Q: How does an antibody grip a surface where acidic and basic side chains lie among hydrophobic ones, when burying a charge means stripping away its water? The target is an SH2 domain from PLC-3, the phospholipase C gamma of Caenorhabditis elegans, and the binder is an Fv.

Target sequence: WFSATADKEKAEELLSLVPEDGAFLIRTSSTDSSVYVLSLKVDGEFWHYRLKRDGRIFVVNQKVFENLNQIVEFYANREFVRGISLRFPV

Starting binder: VH: QVQLVQSGAEVKKPGASVKVSCKASGYTSDYDMMHWVRQAPGQGLEWMGYIIPGFGITKYNEKFRGKATMTSDTSASTAYMELSSLRSDDTAVYYCARFDWYDDDSDYWGQGTTVTVSS VL: DIVMTQSPSTLSASVGDRVTITCKASQDVQWWLAWYQQKPGKAPKLLISDIDYLQSGVPSRFSGSGSGTEFTLTISSLQPDDFATYFCQQSYFVLWTFGQGTKLEIK

The two are predicted to dock like this:
């Protein structure tokens, strides 16, 4: 589910290969080393959610995580947004 | 159920300091964020920053850097916000707030602490 | 900083009216947009998160819409209990910014 090289267009291409909502990947920002992007299929459309590391932590939905793996594990079977979980890693 | 109880109203003179407390009860975690928000009389809401006690992390709205100091006592489940070098335009109601997006009760606010700075 | 601009600042309406309040963000806040209600002398209360997600116990006459930089709070049939001040709020990158507020006065 992690790509250091995919940009927005490549991420959408990869997510298009999975028909279900909850297809996702996390990618790096080329412009800010403290920013990652969670790309997710929601309602058949692509959403690009910026994840910013602030020192030792990430904050997502008012919850605190120490790394990307904790985010993925937490939302694998829990709603992330609009009833969609991070179910189908690409 | 989470409850946030703040310390009582304060009247201060310019140049003094004040420390507002916010005690949490119910199910809470030291790794949850606690926000501080102020509201001057007749004005809107201003976010001041947050503290995450378990990580020892604070983040301040740039407007309040050097004015506000956020601390906590995890053994007492209490967050603190101290204002230094008080001026009359620091007169406001100060709220602590905590959020949990996926519980039945999604936001928890203290009752507010009125700080009045008058000469 | 992300600036949140609400309009109107004050709105007068009658019971039963359809009311809309708008909020403009100075940049794209994705779906990190919330609406709060505040009654005099009380703390704010979250009504809507994620643009259109109603919180538990919020009447269905409240709804949110919008995307990108423009968002709307709608009350489909105004009730006397809806007299309050309403704030939009963004939490993109956990740095909160509130709109300046809209005071809803019932005629």
């Amino acid at each position: 589910w992690f790509s250091a090289t995919a940009d927005k267009e490549k991420a959408e291409e990869l997510l298009s290969l999975v028909p279900e909502d909850g297809a996702f990947l996390i990618r790096t920002s080329s412009t800010d080393s403290s920013v990652y992007v969670l790309s997710l299929k929601v309602d058949g459309e692509f959403w690009h959610y910026r994840l910013k590391r602030d020192g030792r932590i990430f904050v997502v939905n008012q919850k605190v995580f120490e790394n990307l793996n904790q985010i993925v594990e937490f939302y694998a079977n829990r709603e992330f947004v609009r009833g969609i979980s991070l179910r189908f890693p690409v | 159920q989470v409850q946030l109880v703040q310390s009582g109203a304060e009247v201060k003179k310019p140049g003094a300091s004040v420390k507002v407390s916010c005690k949490a009860s119910g199910y809470t975690s030291d790794y949850d964020m606690m926000h501080w928000v102020r509201q001057a009389p007749g004005q809107g809401l201003e976010w001041m920053g947050y503290i995450i006690p378990g990580f020892g992390i604070t983040k301040y709205n740039e407007k309040f850097r050097g004015k506000a100091t956020m601390t906590s006592d995890t053994s007492a489940s209490t967050a603190y916000m101290e204002l230094s070098s008080l001026r009359s335009d620091d007169t406001a109601v100060y709220y602590c707030a905590r959020f949990d997006w996926y519980d039945d009760d999604s936001d928890y606010w203290g009752q507010g602490t009125t700080v009045t700075v008058s000469s | 900083d992300i600036v949140m601009t609400q309009s109107p600042s004050t709105l007068s309406a009658s019971v039963g009216d359809r009311v809309t309040i708008t909020c403009k963000a100075s940049q794209d806040v994705q779906w990190w947009l919330a609406w709060y209600q505040q009654k005099p002398g009380k703390a704010p209360k979250l009504l809507i998160s994620d643009i259109d997600y109603l919180q538990s116990g919020v009447p269905s006459r409240f709804s949110g819409s919008g995307s990108g930089t423009e968002f709307t709070l709608t009350i489909s049939s105004l009730q006397p209990d809806d007299f309050a001040t309403y704030f939009c709020q963004q939490s993109y990158f956990v740095l909160w910014t509130f709109g300046q507020g809209t005071k809803l006065e019932i005629k």

A: It has to balance shape, charge and the cost of lost water. All structures and binding changes here are computed predictions, unconfirmed by measurement. Binder residues are marked VH or VL and numbered sequentially along each chain.

Q: The first trial changes VL Val94, which grazes target Val59, to Leu. Would the binder hold on more firmly?

A: No, about as firmly as before, by prediction. Leucine reaches target Asp54 and Val59, but that packing brings no clear benefit. The starting design remains the current lead.

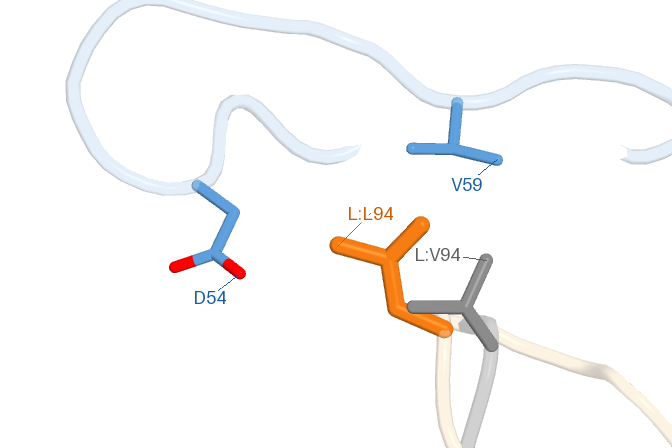
VL Val94 to Leu beside target Asp54 and Val59, with the old side chain gray, the new one orange and target residues blue. Each close-up shows one of several predicted models, with close polar atoms joined by dashes; the description keeps to bonds found in a majority of the models.

Q: VH Met33 rests against target Val59. Is binding enhanced by replacing it with Ala?

A: No, predicted binding is diminished, so methionine stays. The variant has no reliable modelled structure, though a lone methyl group may leave too much space unfilled.

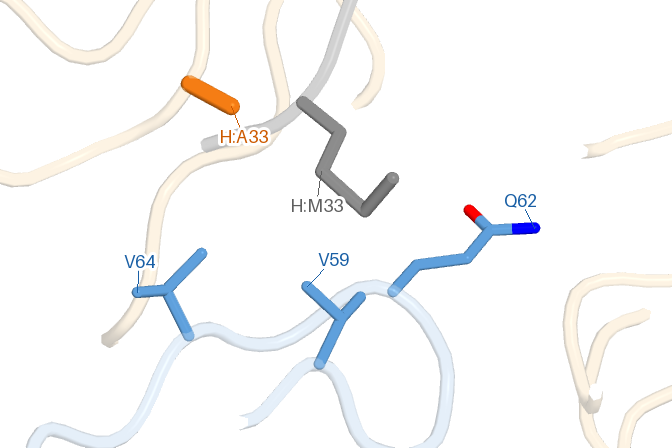
VH Met33 to Ala, with target Val59, Gln62 and Val64.

Q: VH Phe99, in CDR-H3, lies against target Gln62. What is the verdict on Phe99 to Tyr?

A: Detrimental in the prediction, and it is dropped. The added hydroxyl may lack room or a partner, but the geometry is too uncertain to tell.

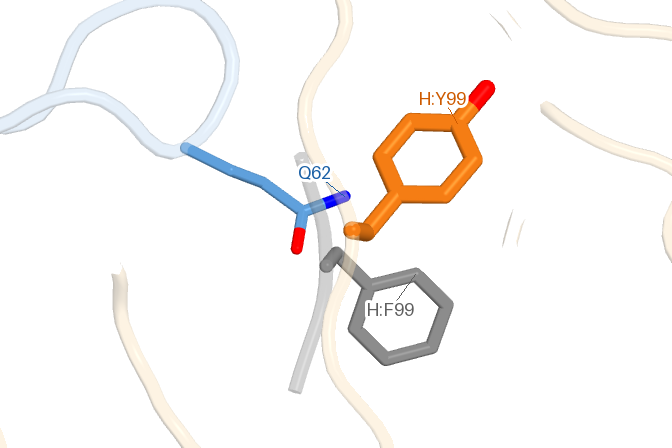
VH Phe99 to Tyr, beside target Gln62.

Q: VH Asp30, in CDR-H1, has no consistent target contact. After Asp30 to Lys, how well does the binder bind?

A: Probably better than before, the prediction says, and this becomes the current lead. Lysine forms a salt bridge with target Glu66. Next door, VH Tyr31 gains packing against target Val64 and Glu66, plus a hydrogen bond to the latter. Reversing the charge plausibly lets the loop settle beside an acid that repels aspartate.

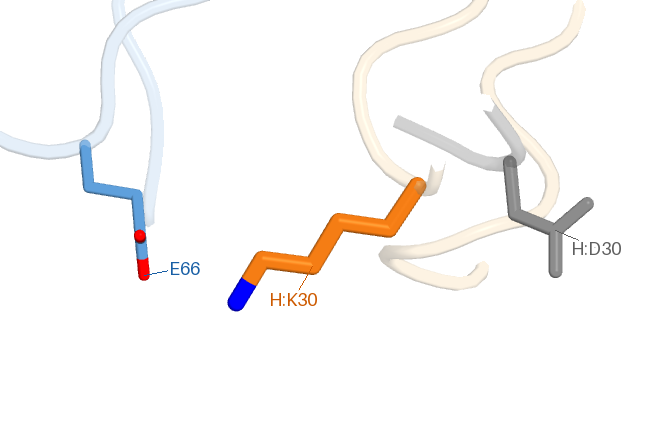
VH Asp30 to Lys near target Glu66, with the old binder laid onto the new pose.

Q: VL Tyr92, in CDR-L3, only brushes target Arg50. With Tyr92 to Glu, would the hold be firmer?

A: No, the expected hold is about the same, and the current lead stands. Glutamate forms a salt bridge with that arginine, but the attraction may only repay the cost of shedding water.

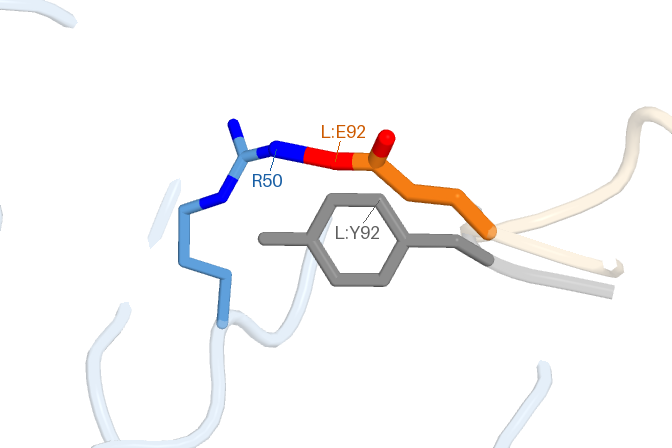
VL Tyr92 to Glu, beside target Arg50.

Q: VH Phe55 packs against target Arg56, Ile57, Val64 and Glu66, with a backbone hydrogen bond to that arginine. VH Asp100 skims target Lys63. Is binding enhanced by Phe55 to His together with Asp100 to Trp?

A: No, it is predicted to be greatly diminished, and neither is kept. No dependable pose emerges. Polar histidine may suit the hydrophobic patch poorly, or tryptophan may crowd the interface, but their effects cannot be separated.

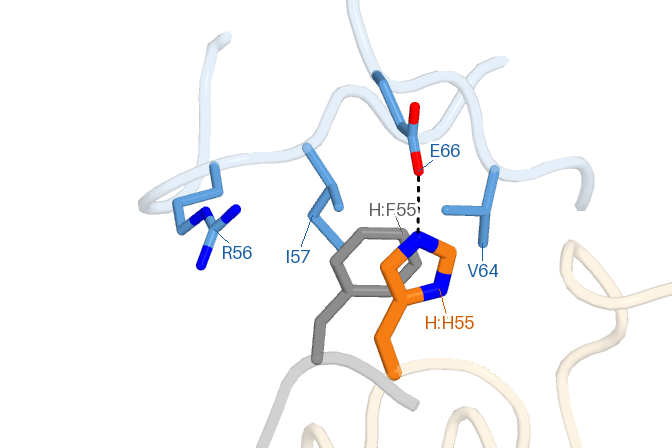
VH Phe55 to His, with target Arg56, Ile57, Val64 and Glu66.

Q: VL Trp31, in CDR-L1, contacts target Trp47, Tyr49, Val81 and Arg82, and hydrogen-bonds to the tyrosine. What is the verdict on Trp31 to Phe?

A: Neutral, as computed, so tryptophan stays. Phenylalanine keeps only the packing against target Tyr49 and Val81, which suggests that the larger ring and its hydrogen bond are dispensable.

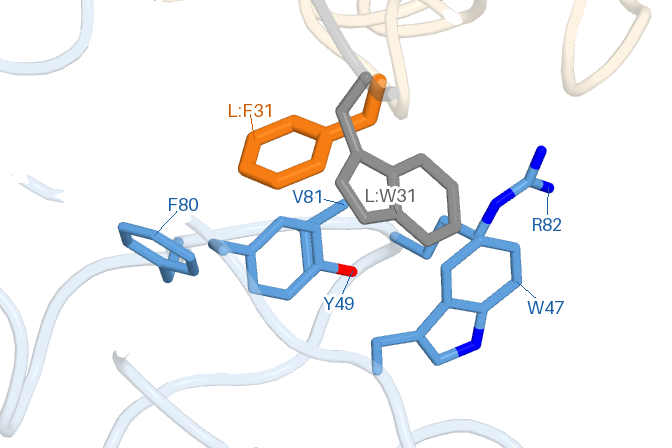
VL Trp31 to Phe, with target Trp47, Tyr49, Phe80, Val81 and Arg82.

Q: VH Lys30 pairs with target Glu66, while VL Asp50 has no stable target partner. After VH Lys30 to Pro and VL Asp50 to Tyr, how well does it bind?

A: Probably far less well, according to the prediction, and both are discarded. The complex cannot be placed with confidence. Proline removes the bridging charge and restricts the backbone, but the bulky tyrosine could also contribute.

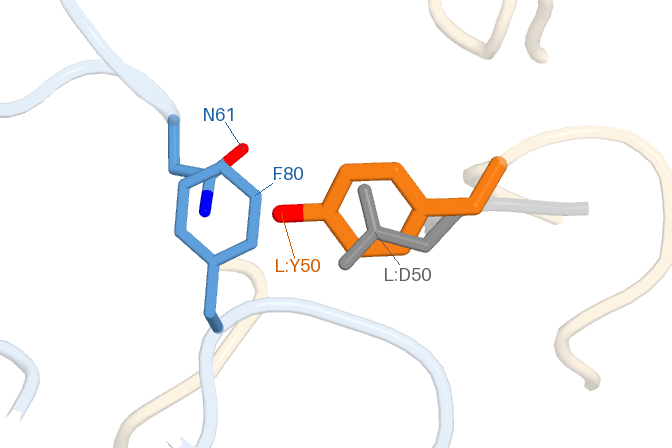
VL Asp50 to Tyr, near target Asn61 and Phe80.

Q: VH Tyr31 lies against target Val64 and Glu66, hydrogen-bonding to the latter, and VL Tyr92 lightly touches target Arg50. Would Tyr31 to Val with Tyr92 to Phe give a firmer hold?

A: No, a weaker one is predicted, so both tyrosines stay. Valine retains only target Val64, while phenylalanine packs against target Arg50. Losing the glutamate contacts is a plausible cause, though this trial isolates neither replacement.

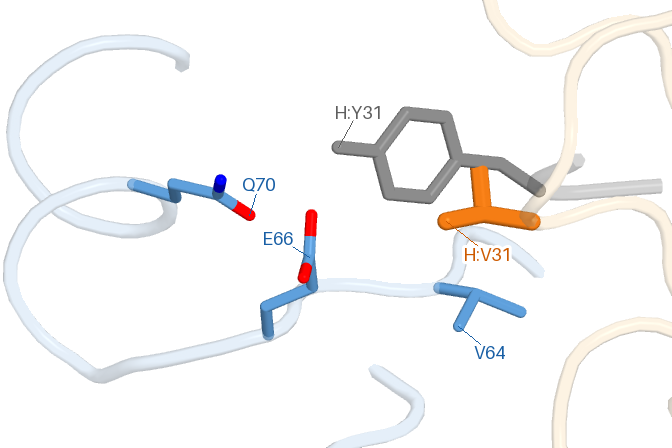
VH Tyr31 to Val, with target Val64, Glu66 and Gln70.

Q: VH Trp101 sits against target Lys63 and Phe65, and VL Trp32 against target Tyr49 and Asn61. Is binding enhanced by Trp101 to Gln plus Trp32 to Asp?

A: No, modelled binding is essentially unaltered, and the pair is set aside. Glutamine packs against target Lys63 and hydrogen-bonds to the backbone of target Val64. Aspartate packs and hydrogen-bonds with target Tyr49 and forms a salt bridge with target Lys52. VH Asp100 and VL Ser91 gain backbone hydrogen bonds, and VL Trp31 trades target Arg82 for Phe80. The polar gains may simply offset the lost aromatic surface.

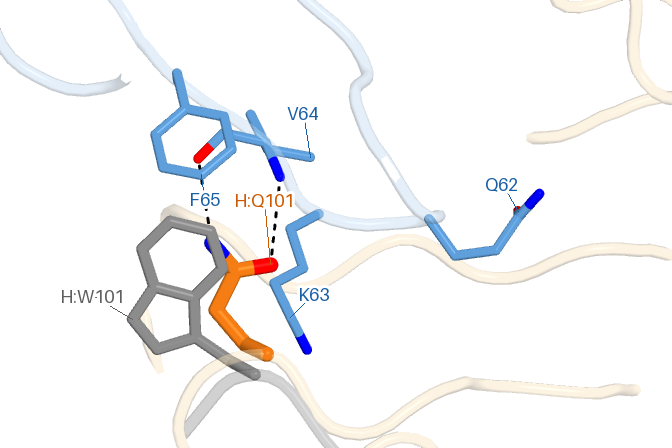
VH Trp101 to Gln, with target Gln62, Lys63, Val64 and Phe65.

Q: VL Tyr53, in CDR-L2, scarcely reaches target Glu79. What is the verdict on Tyr53 to Lys?

A: Beneficial by prediction, and it joins VH Lys30 in the current lead. The new lysine forms a salt bridge with target Glu79, although VL Trp32 loses contact with target Asn61. A flexible positive side chain seems to suit this acidic loop residue better than a glancing ring.

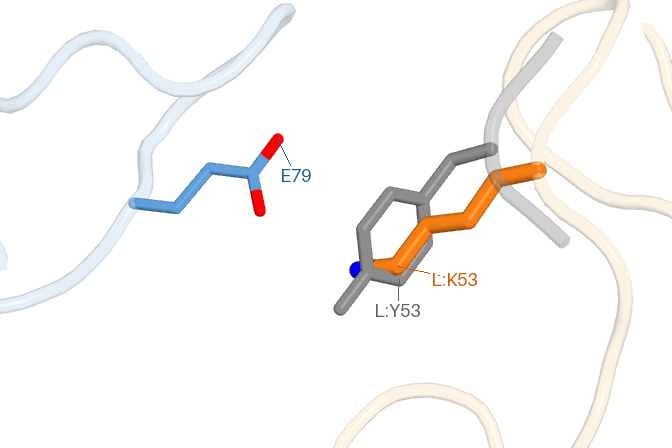
VL Tyr53 to Lys, beside target Glu79.

Q: VH Phe55, in CDR-H2, now covers target Ile57, Val64 and Glu66. With Phe55 to Ser, would the binder hold more firmly?

A: No, less firmly in the prediction, so phenylalanine is retained. Serine makes no lasting contact, and VH Tyr31 loses a hydrogen bond to target Gln70, though VL Trp32 regains target Asn61. Serine is probably too small and polar to cover this patch.

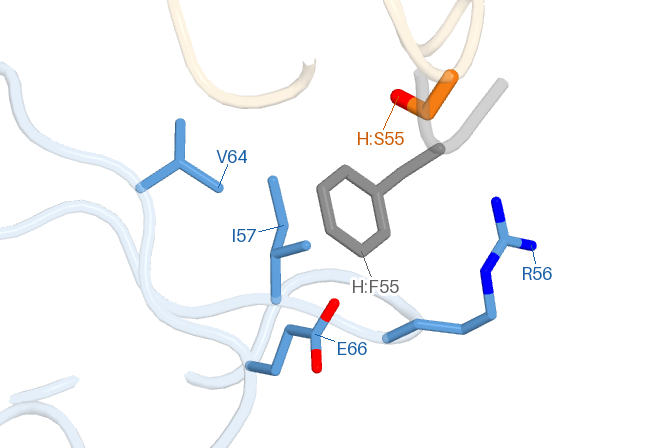
VH Phe55 to Ser, with target Arg56, Ile57, Val64 and Glu66.

Q: VL Asp52 forms a salt bridge with target Arg82. Is binding enhanced by Asp52 to Tyr?

A: No, computed binding is diminished, and aspartate stays. Tyrosine lies along the arginine and hydrogen-bonds to its backbone, but these contacts apparently fall short of the charge pair they replace.

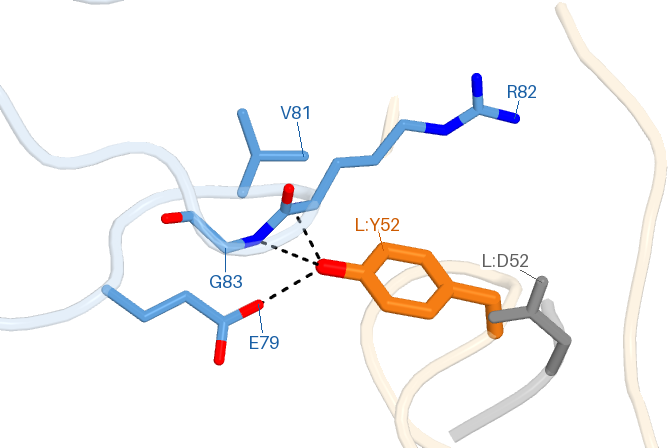
VL Asp52 to Tyr, with target Glu79, Val81, Arg82 and Gly83.

Q: VH Tyr31 packs against target Val64 and Glu66, with hydrogen bonds to target Glu66 and Gln70. What is the verdict on Tyr31 to Asn alone?

A: Detrimental, as modelled, and it is not kept. Asparagine touches only target Val64. VH Trp101 also loses its hydrogen bond to that valine's backbone and its packing against target Phe74. Asparagine, like valine at this position, probably lacks tyrosine's reach, and being polar does not make up for it.

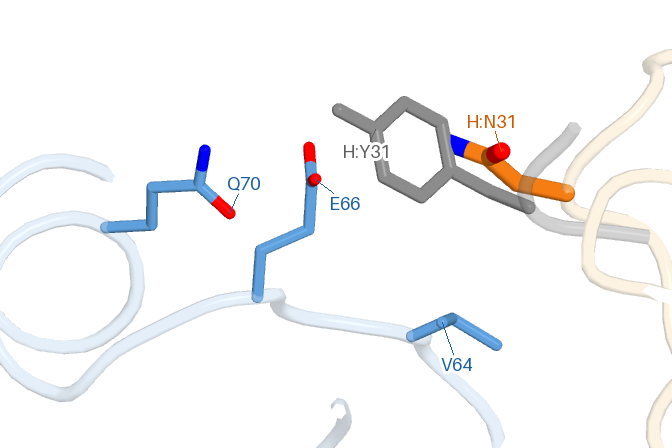
VH Tyr31 to Asn, with target Val64, Glu66 and Gln70.

Q: VL Tyr92 still grazes target Arg50, and VL Val94 now has no regular contact. After Tyr92 to Glu and Val94 to Leu together, how well does it bind?

A: Probably better, by prediction, and both enter the current lead. Glutamate engages target Lys52 through a salt bridge, packing and a backbone hydrogen bond. Leucine lies against target Lys52, Arg53, Asp54 and Val59. VL Phe93 leaves target Arg50, while VL Trp32 recovers target Asn61. Each replacement is neutral alone on an earlier design, so they may cooperate in seating CDR-L3, although the changed background could also matter.

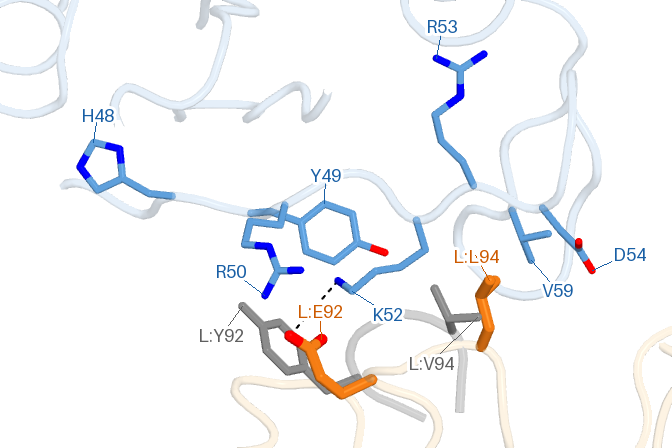
VL Tyr92 to Glu and Val94 to Leu, with target residues including Arg50, Lys52, Arg53, Asp54 and Val59.

Q: VH Met33 contacts target Val59 and Val64, and VL Trp31 contacts target Trp47 and Val81. Would Met33 to Val with Trp31 to Ile make the hold firmer?

A: Yes, a firmer hold is predicted, and both are carried forward. Valine just brushes target Val64, while isoleucine packs against target Tyr49, Val81 and Arg82. Target Lys63 gains a salt bridge from VH Asp104 and a backbone hydrogen bond from VH Trp101, and VL Asp28 adds a backbone hydrogen bond to target Arg50. Meanwhile, VH Tyr50 and VH Ile57 lose contacts with target Asp54, as does VH Ile52 with target Val64. The smaller branched side chains may let the binder reseat, but neither can take the credit alone.

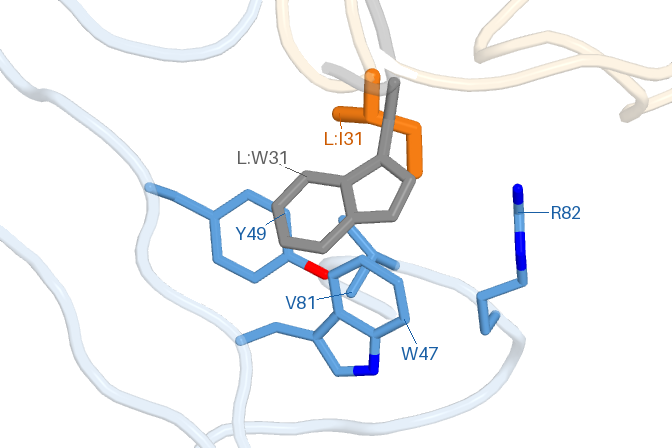
VL Trp31 to Ile, with target Trp47, Tyr49, Val81 and Arg82.

Q: Which design ranks highest overall?

A: The one carrying VH Lys30 and Val33 with VL Ile31, Lys53, Glu92 and Leu94. It is predicted to bind far better than the start, and its interface is modelled with confidence.

Its sequence is: VH: QVQLVQSGAEVKKPGASVKVSCKASGYTSKYDVMHWVRQAPGQGLEWMGYIIPGFGITKYNEKFRGKATMTSDTSASTAYMELSSLRSDDTAVYYCARFDWYDDDSDYWGQGTTVTVSS VL: DIVMTQSPSTLSASVGDRVTITCKASQDVQIWLAWYQQKPGKAPKLLISDIDKLQSGVPSRFSGSGSGTEFTLTISSLQPDDFATYFCQQSEFLLWTFGQGTKLEIK

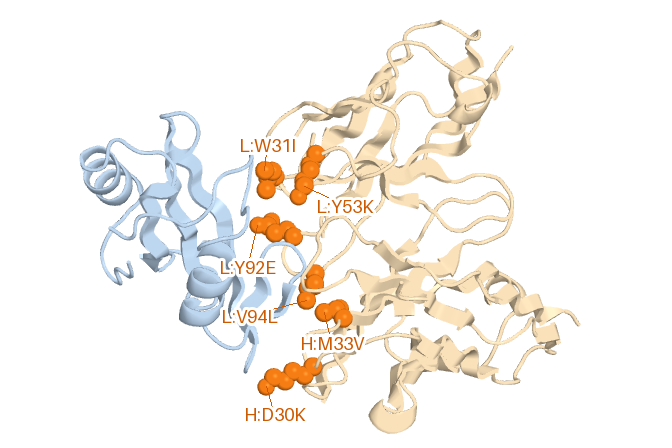
The whole final complex, with the target pale blue, the binder pale orange and side chains that differ from the start as orange spheres.

Q: What does this target want from a binder?

A: The predictions favor matched charges: lysines at VH 30 and VL 53 for target Glu66 and Glu79, and aspartate at VL 52 for target Arg82. In the final model, VH Asp104 also pairs with target Lys63, and VL Glu92 pairs with target Arg50 rather than Lys52. That glutamate is favored in company with VL Leu94.

They also favor aromatic rings at particular places: VH Phe55 over target Ile57 and Val64, VH Tyr31 reaching target Glu66 and Gln70, and VH Phe99 against target Gln62. Smaller branched hydrophobic residues do well together at VH 33 and VL 31.

They argue against shortening VH Tyr31 or Phe55, cutting VH 33 down to alanine, adding a hydroxyl to VH Phe99, or trading the charge of VL Asp52 for a ring. A new contact alone does not assure better predicted binding, because it has to outweigh whatever the replacement gives up.